Tuning a minibinder against an OmpA family protein

The target is an OmpA family protein from Streptomycetaceae.

Target sequence: MDPNDPDLKMPDGGTLGPSKVLDIVQVVEDLGGEERREDSNADIKFALQAEVLFGKDSAKLSSAANARIAAIAEEIKKQNATKVRVFGFTDNLGSSAHGDVLSKQRADAVHGVLSKELGPTVTYEIRGYGEQYPIASNSNEEGRKKNRRVEVSFPRGEGS

Starting minibinder: GLYLVTIYRKDGIYNYLVTPDENDIITIRDDDLGLEYQIDLNPPPGEPIKARIFPLKPKKDKKGKLYSPDREITLQPVIQ

Predicted starting complex, target first:
């Protein structure tokens, strides 16, 4: 079957609105989604689950977190990126105000490690978004784990 | 709402009439290529709508090489 069938018909009375070209993003996750990498033509984004980086309800980095953040810093260097975004997120449990504070504290903690690795020539945009912008369902713990994360993103270099 | 997603590849043009789920996410599965497409209609402010492409089987290589043959993906609402 050809999914490009020119006989594809709209429902009666329907017309097509304006076409929007979408940015294409490729996603690679490890088993369990603890670390996720998203690549577009313009940007690279890493998402690390909070449970990999921190203790419960904490913004204190675990002993294992430094190696993961250092690996991201190496990729930032490889891309010659000079602007890095560090965004924190929570699931939807607990108060929204607590999530806003915790997510910012977590983003700040990751930024602290990145800035030591990368030095003063890199600038950062650091935000805590709390429970906004989930990437998975908050109705189950598997999805909530994915939503509890810190994202680090930066421009892709031309030779990458 | 109802949307038309059009995927452009070297070998042709593929059209999908789809409805987003309760979280405003469109999902399209392509078993032949081993890929799944997800389109979140509500991106963060200032960010464009993206077509996220996932392999249907997990990959162990995290080097981020582009594996999708897609050249362009478009989204159009169906207006009643």
């Amino acid at each position: 079957m050809d999914p490009n069938d020119p006989d594809l018909k709209m429902p009666d009375g329907g017309t097509l609105g304006p076409s929007k070209v979408l940015d294409i993003v490729q996603v690679v996750e490890d088993l369990g989604g603890e670390e996720r990498r998203e690549d577009s033509n313009a940007d690279i984004k890493f998402a690390l689950q909070a449970e990999v980086l921190f203790g419960k309800d904490s913004a204190k980095l675990s002993s294992a977190a430094n190696a993961r953040i250092a690996a991201i810093a190496e990729e930032i260097k490889k891309q010659n990126a000079t602007k890095v975004r560090v965004f924190g997120f929570t699931d939807n449990l607990g108060s929204s105000a607590h999530g806003d504070v915790l997510s910012k504290q977590r983003a700040d903690a990751v930024h602290g490690v990145l800035s030591k690795e990368l030095g003063p020539t890199v600038t950062y945009e650091i935000r805590g978004y709390g429970e906004q912008y989930p990437i998975a369902s908050n109705s189950n713990e598997e999805g909530r784990k994915k939503n509890r994360r810190v994202e680090v993103s930066f421009p892709r270099g031309e030779g990458s | 709402g109802l949307y038309l997603v059009t995927i452009y590849r070297k070998d042709g043009i593929y059209n999908y009439l789809v409805t987003p789920d309760e979280n405003d996410i469109i999902t399209i599965r392509d078993d032949d290529l081993g890929l799944e497409y997800q389109i979140d209609l509500n991106p963060p402010p200032g960010e464009p709508i993206k077509a996220r492409i996932f392999p249907l089987k997990p990959k162990k290589d995290k080097k981020g090489k582009l594996y999708s043959p897609d050249r362009e993906i478009t989204l159009q609402p169906v207006i009643q």

Every structure and change in binding described here is a computed prediction, not a measurement.

The first candidate is p.Thr74Ser + p.Gln80Asn, which the model says weakens the interface. The binder's Thr74 sits on a strand against target Val21, which serine only grazes. At the binder's tail, glutamine and asparagine both skim the target's Pro11 to Gly14 loop. Backbone hydrogen bonds to target Gln26 also disappear. Threonine's missing methyl group may matter, but neither mutation is tested alone. The starting design remains the current lead.

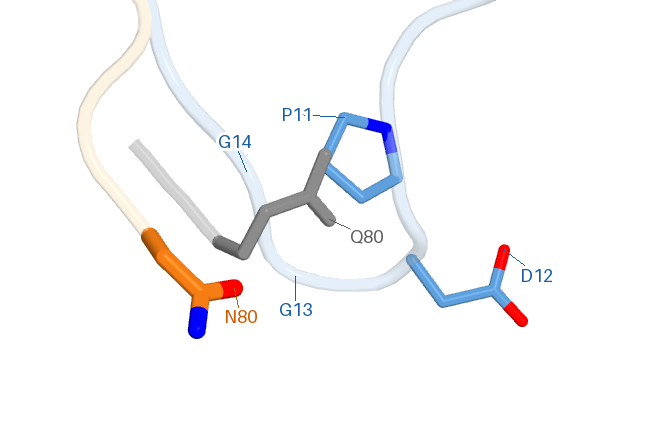
Binder p.Gln80Asn near target Pro11 to Gly14, with the old side chain gray, the new one orange and target residues blue. The close-ups each come from a single predicted structure, whose polar contacts are dashed; the discussion ignores those that don't recur across predictions.

Relative to the current lead, p.Tyr14Phe + p.Ala51Ile is predicted to bind worse. Binder position 14 loses a faint contact with target Pro3. Position 51, on a binder strand, keeps its backbone hydrogen bonds to target Asp23 and Val25, and isoleucine reaches Ile24 as well as Leu22. Extra contact need not mean a better fit, though either mutation could be responsible.

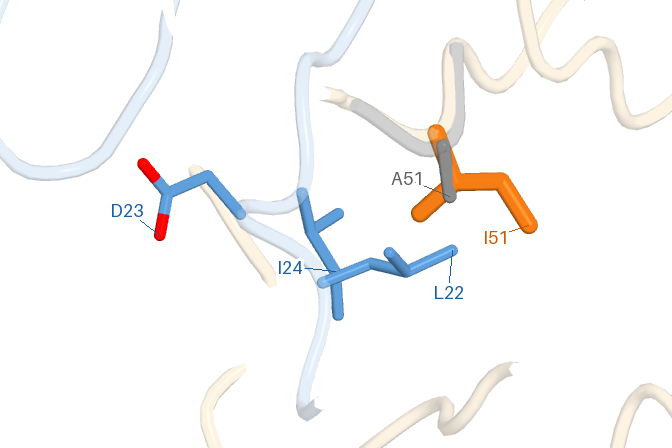
Binder p.Ala51Ile beside target Leu22, Asp23 and Ile24.

For p.Asn15Arg + p.Ser68Ala, predicted affinity is similar to that of the current lead, which stays. Binder Arg15 rests against target Leu8 as asparagine did, while loop position 68 gives up a backbone hydrogen bond to target Gln26. That bond appears dispensable here.

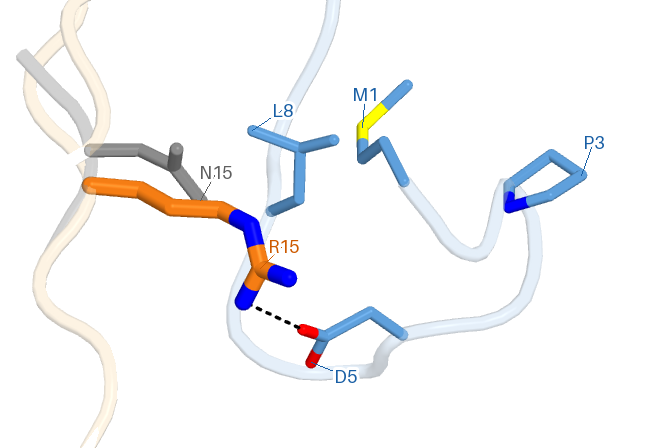
Binder p.Asn15Arg with target Met1, Pro3, Asp5 and Leu8.

The expectation for p.Lys50Arg is stronger binding. In a binder loop, Lys50 lies against target Val25, close to the like charge of Lys45. Arginine keeps both neighbors and adds a salt bridge to target Asp43, plausibly through its longer reach and broad guanidinium group. Binder Glu47 also gains a salt bridge to target Lys45. This candidate becomes the current lead.

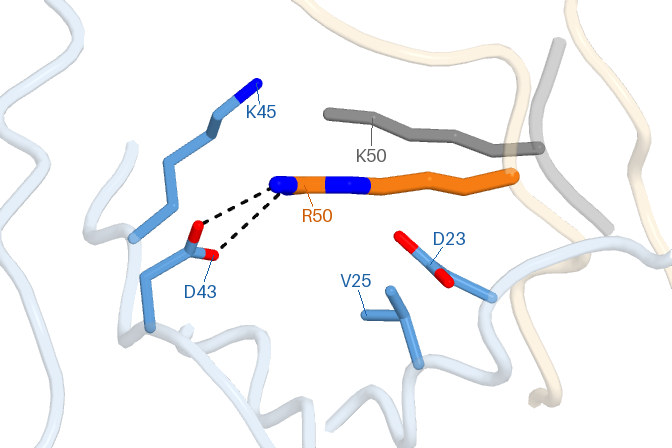
Binder p.Lys50Arg among target Asp23, Val25, Asp43 and Lys45.

Computed binding strength for p.Asn42Met + p.Pro77Ala seems lower than for the current lead. Binder loop position 42 loses contact with target Tyr133. The binder's Pro77 lies against target Gly17 and shares a backbone hydrogen bond with it, whereas Ala77 bonds to Leu22 in a shifted pose. The pair may disturb how the strands line up, and it is dropped.

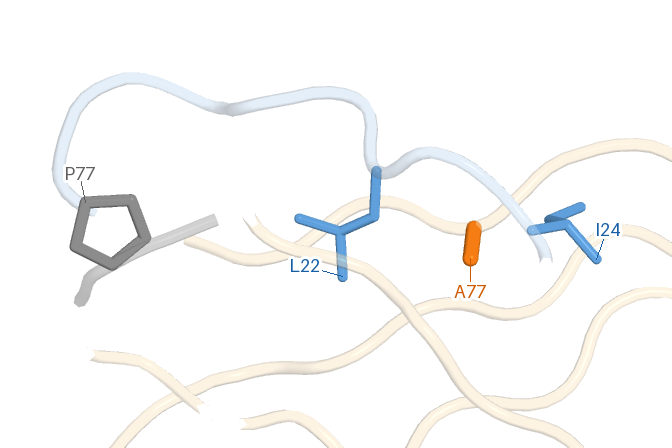
Binder p.Pro77Ala near target Leu22 and Ile24, with the old binder laid onto the new pose.

According to the model, p.Pro44Lys weakens the interface. The binder's loop proline nestles among target Phe89, Tyr129 and Tyr133. Lysine loses Tyr129 and brings positive charge near target Lys45 and Arg149, while binder Glu47 loses its salt bridge. A compact, uncharged ring seems better suited to this aromatic patch.

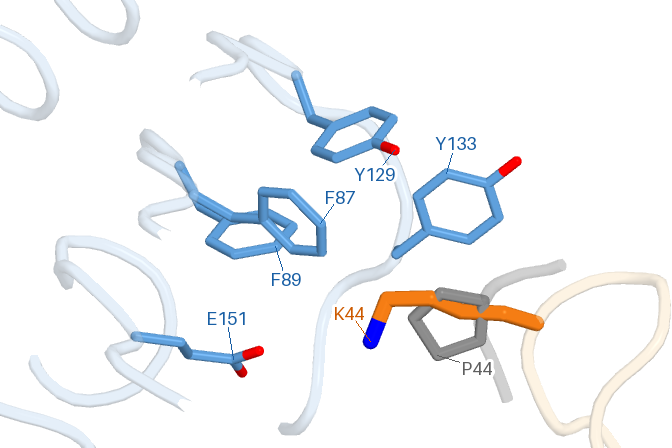
Binder p.Pro44Lys with target Phe87, Phe89, Tyr129 and Tyr133.

Compared with the current lead, p.Lys59Arg is expected to bind worse. The binder's loop lysine only brushes target Val28 and Glu29, and arginine brushes Glu29 alone. Such faint contacts do not explain the result.

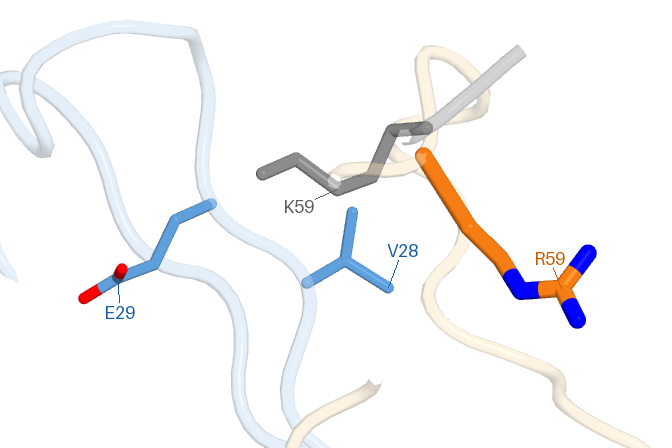
Binder p.Lys59Arg near target Val28 and Glu29.

Candidate p.Tyr16Ala + p.Arg71Ile has higher predicted affinity than the current lead. On a binder strand, Tyr16 has no lasting target contact, but alanine settles against target Pro3, perhaps because a smaller side chain lets it approach. Binder loop position 71 only grazes target Ile24 either way. Elsewhere, binder Leu66 and Thr74 gain contacts with target Val28 and Lys20, respectively. The credit cannot be divided, and both mutations join Arg50 in the current lead.

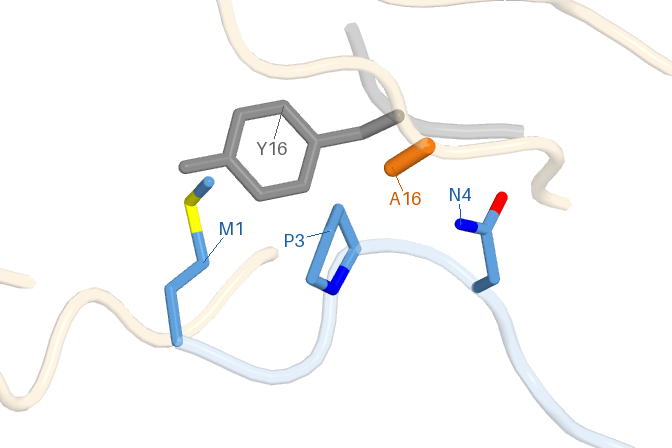
Binder p.Tyr16Ala beside target Met1, Pro3 and Asn4.

My guess from the model is that p.Asp30Tyr + p.Arg52Phe weakens binding. Binder position 30 makes no stable contact before or after. The binder's strand residue Arg52 lies across target Val25 and Val27 and forms a salt bridge with Glu38. Phenylalanine keeps the valines but cannot pair with the acid, a plausible cost. Binder Glu22 and Asn23 also lose hydrogen bonds to target Ser137 and Ala136.

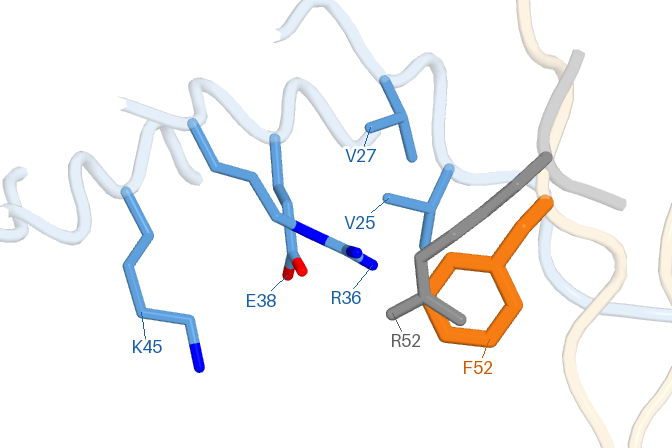
Binder p.Arg52Phe with target Val25, Val27, Arg36, Glu38 and Lys45.

With p.Leu66Pro, modelled binding strength looks lower than for the current lead. This binder loop residue trades contact with target Val28 for Asp39. Proline offers less hydrophobic reach and restricts the backbone, either of which might hurt in this setting.

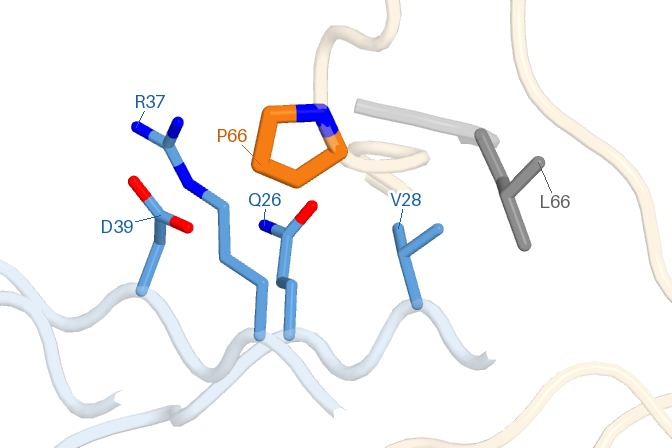
Binder p.Leu66Pro near target Val28 and Asp39, with the old binder laid onto the new pose.

The model says p.Asp31Lys leaves binding about the same. Neither side chain in this binder loop holds on to the target, which probably explains why reversing the charge matters so little. The current lead keeps Asp31.

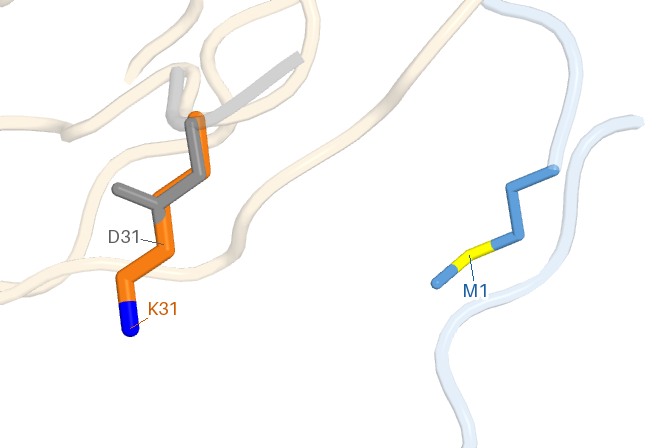
Binder p.Asp31Lys with target Met1.

Relative to the current lead, p.Leu66Pro + p.Glu72Lys is predicted to bind about equally well, and it is not adopted. Binder Pro66 again loses target Val28, this time finding no replacement, while strand position 72 touches target Val21 with either charge. Since proline alone fares worse, lysine may compensate, but the contacts do not show how.

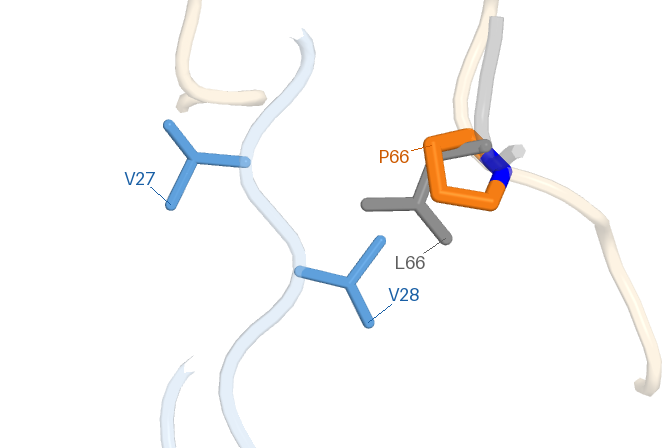
Binder p.Leu66Pro near target Val27 and Val28.

For p.Arg52Phe + p.Pro77Leu, computed affinity is lower than the current lead's. Binder Phe52 again forfeits the salt bridge to target Glu38. Binder Leu77 keeps the backbone hydrogen bond to target Gly17 but loses proline's snug contact there. Either loss could contribute.

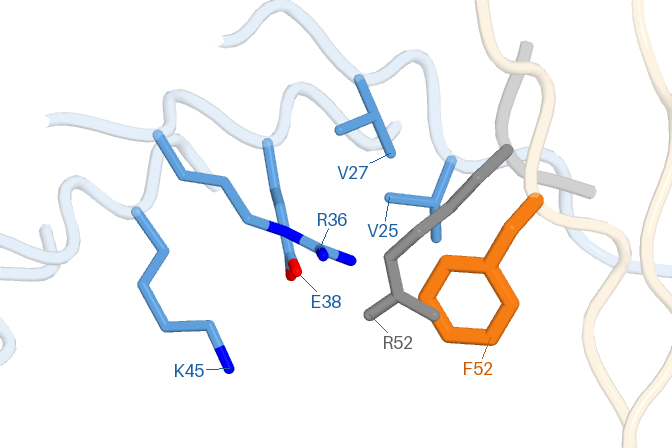
Binder p.Arg52Phe among target Val25, Val27, Arg36, Glu38 and Lys45.

The expectation for p.Arg52Val is weaker binding. Valine favors strands, but here it reaches only target Val25, losing Val27 and Glu38. This candidate isolates binder position 52. Both replacements tried there lose the salt bridge, suggesting that arginine earns its place despite the nearby positive charges of target Arg36 and Lys45.

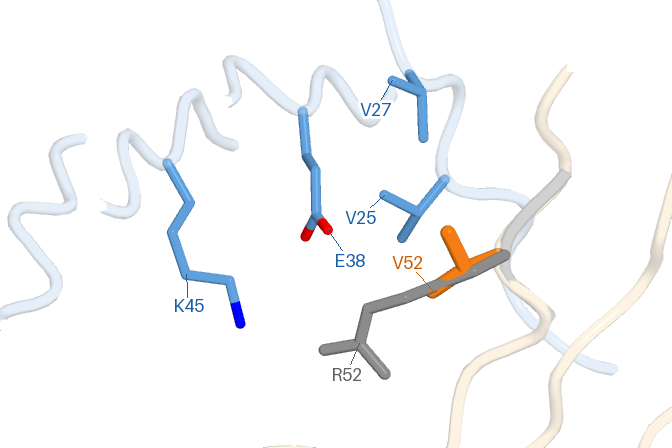
Binder p.Arg52Val with target Val25, Val27, Glu38 and Lys45.

Predicted binding strength for p.Leu4Phe + p.Glu47Ile seems level with the current lead, which stays. Either hydrophobic side chain at binder strand position 4 meets target Leu16. Binder Ile47, in a loop, loses the salt bridge to target Lys45 but also removes a like charge near target Glu151, so the effects may cancel.

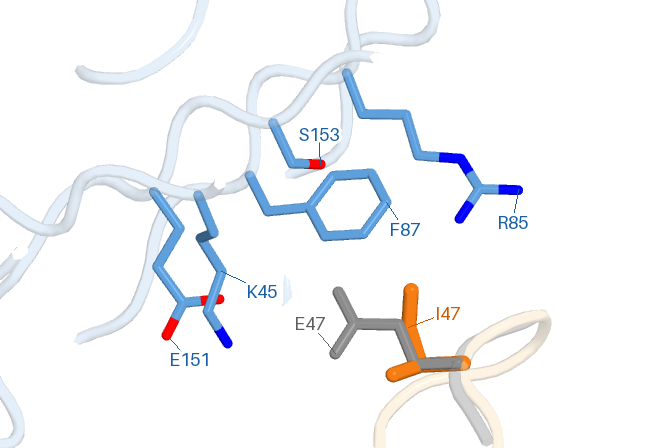
Binder p.Glu47Ile near target Lys45, Arg85, Phe87 and Glu151.

The model says p.Ala51Met greatly weakens the interface. Like alanine, methionine touches target Leu22 and keeps the backbone hydrogen bonds to Asp23 and Val25, so the contacts alone do not explain so large a drop. Together with the Ile51 candidate, it suggests there is little room for bulk where this binder strand meets the target.

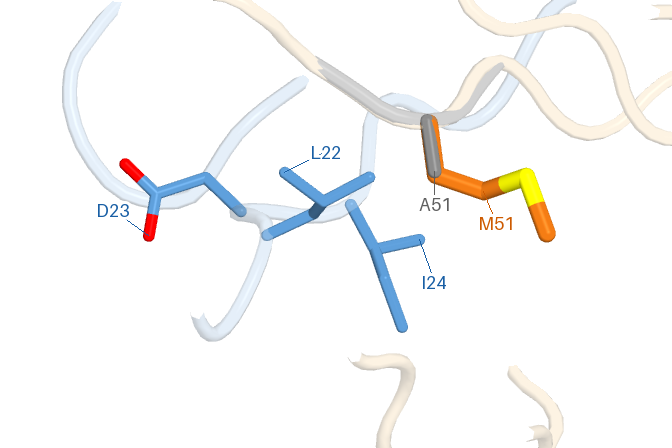
Binder p.Ala51Met beside target Leu22, Asp23 and Ile24.

The best design overall is p.Tyr16Ala + p.Lys50Arg + p.Arg71Ile. It is predicted to bind far better than the start, and its interface is modelled with confidence.

Final sequence: GLYLVTIYRKDGIYNALVTPDENDIITIRDDDLGLEYQIDLNPPPGEPIRARIFPLKPKKDKKGKLYSPDIEITLQPVIQ

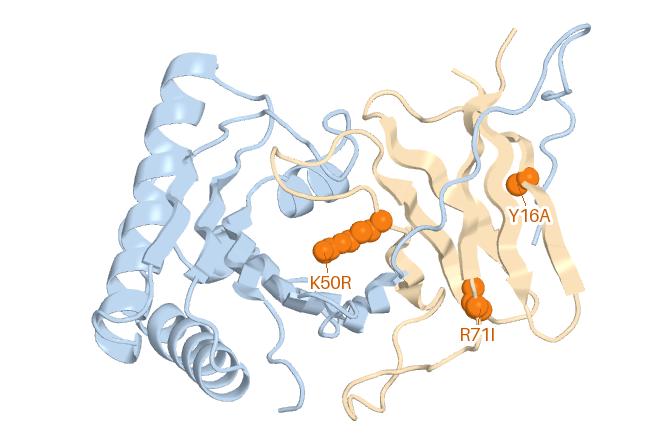
The final complex, with the target pale blue, the binder pale orange and the side chains that differ from the start as orange spheres.

The predictions favor a binder that pairs its backbone with the target's stretch from Thr15 to Val27, using binder positions 51, 53, 73, 75, 77 and 79. Hydrophobic side chains accompany that pairing, with binder Ile53 and Ile73 against target Ile24 and binder Leu75 against target Leu22. They favor a small Ala51 between two arginines, Arg50 reaching target Asp43 and Arg52 reaching target Glu38, and a compact Pro44 on the target's aromatic patch. Binder Ala16 and Ile71 are favored as a pair, and the case for keeping Thr74 and Pro77 likewise rests on paired mutations.

On the binder, the predictions argue against bulk at 51, losing arginine at 52, lysine at 44, arginine at 59 and proline on its own at 66. Charge appears most useful where it can reach an opposite charge on the target, and reversing it at position 31, which has no stable contact, changes little.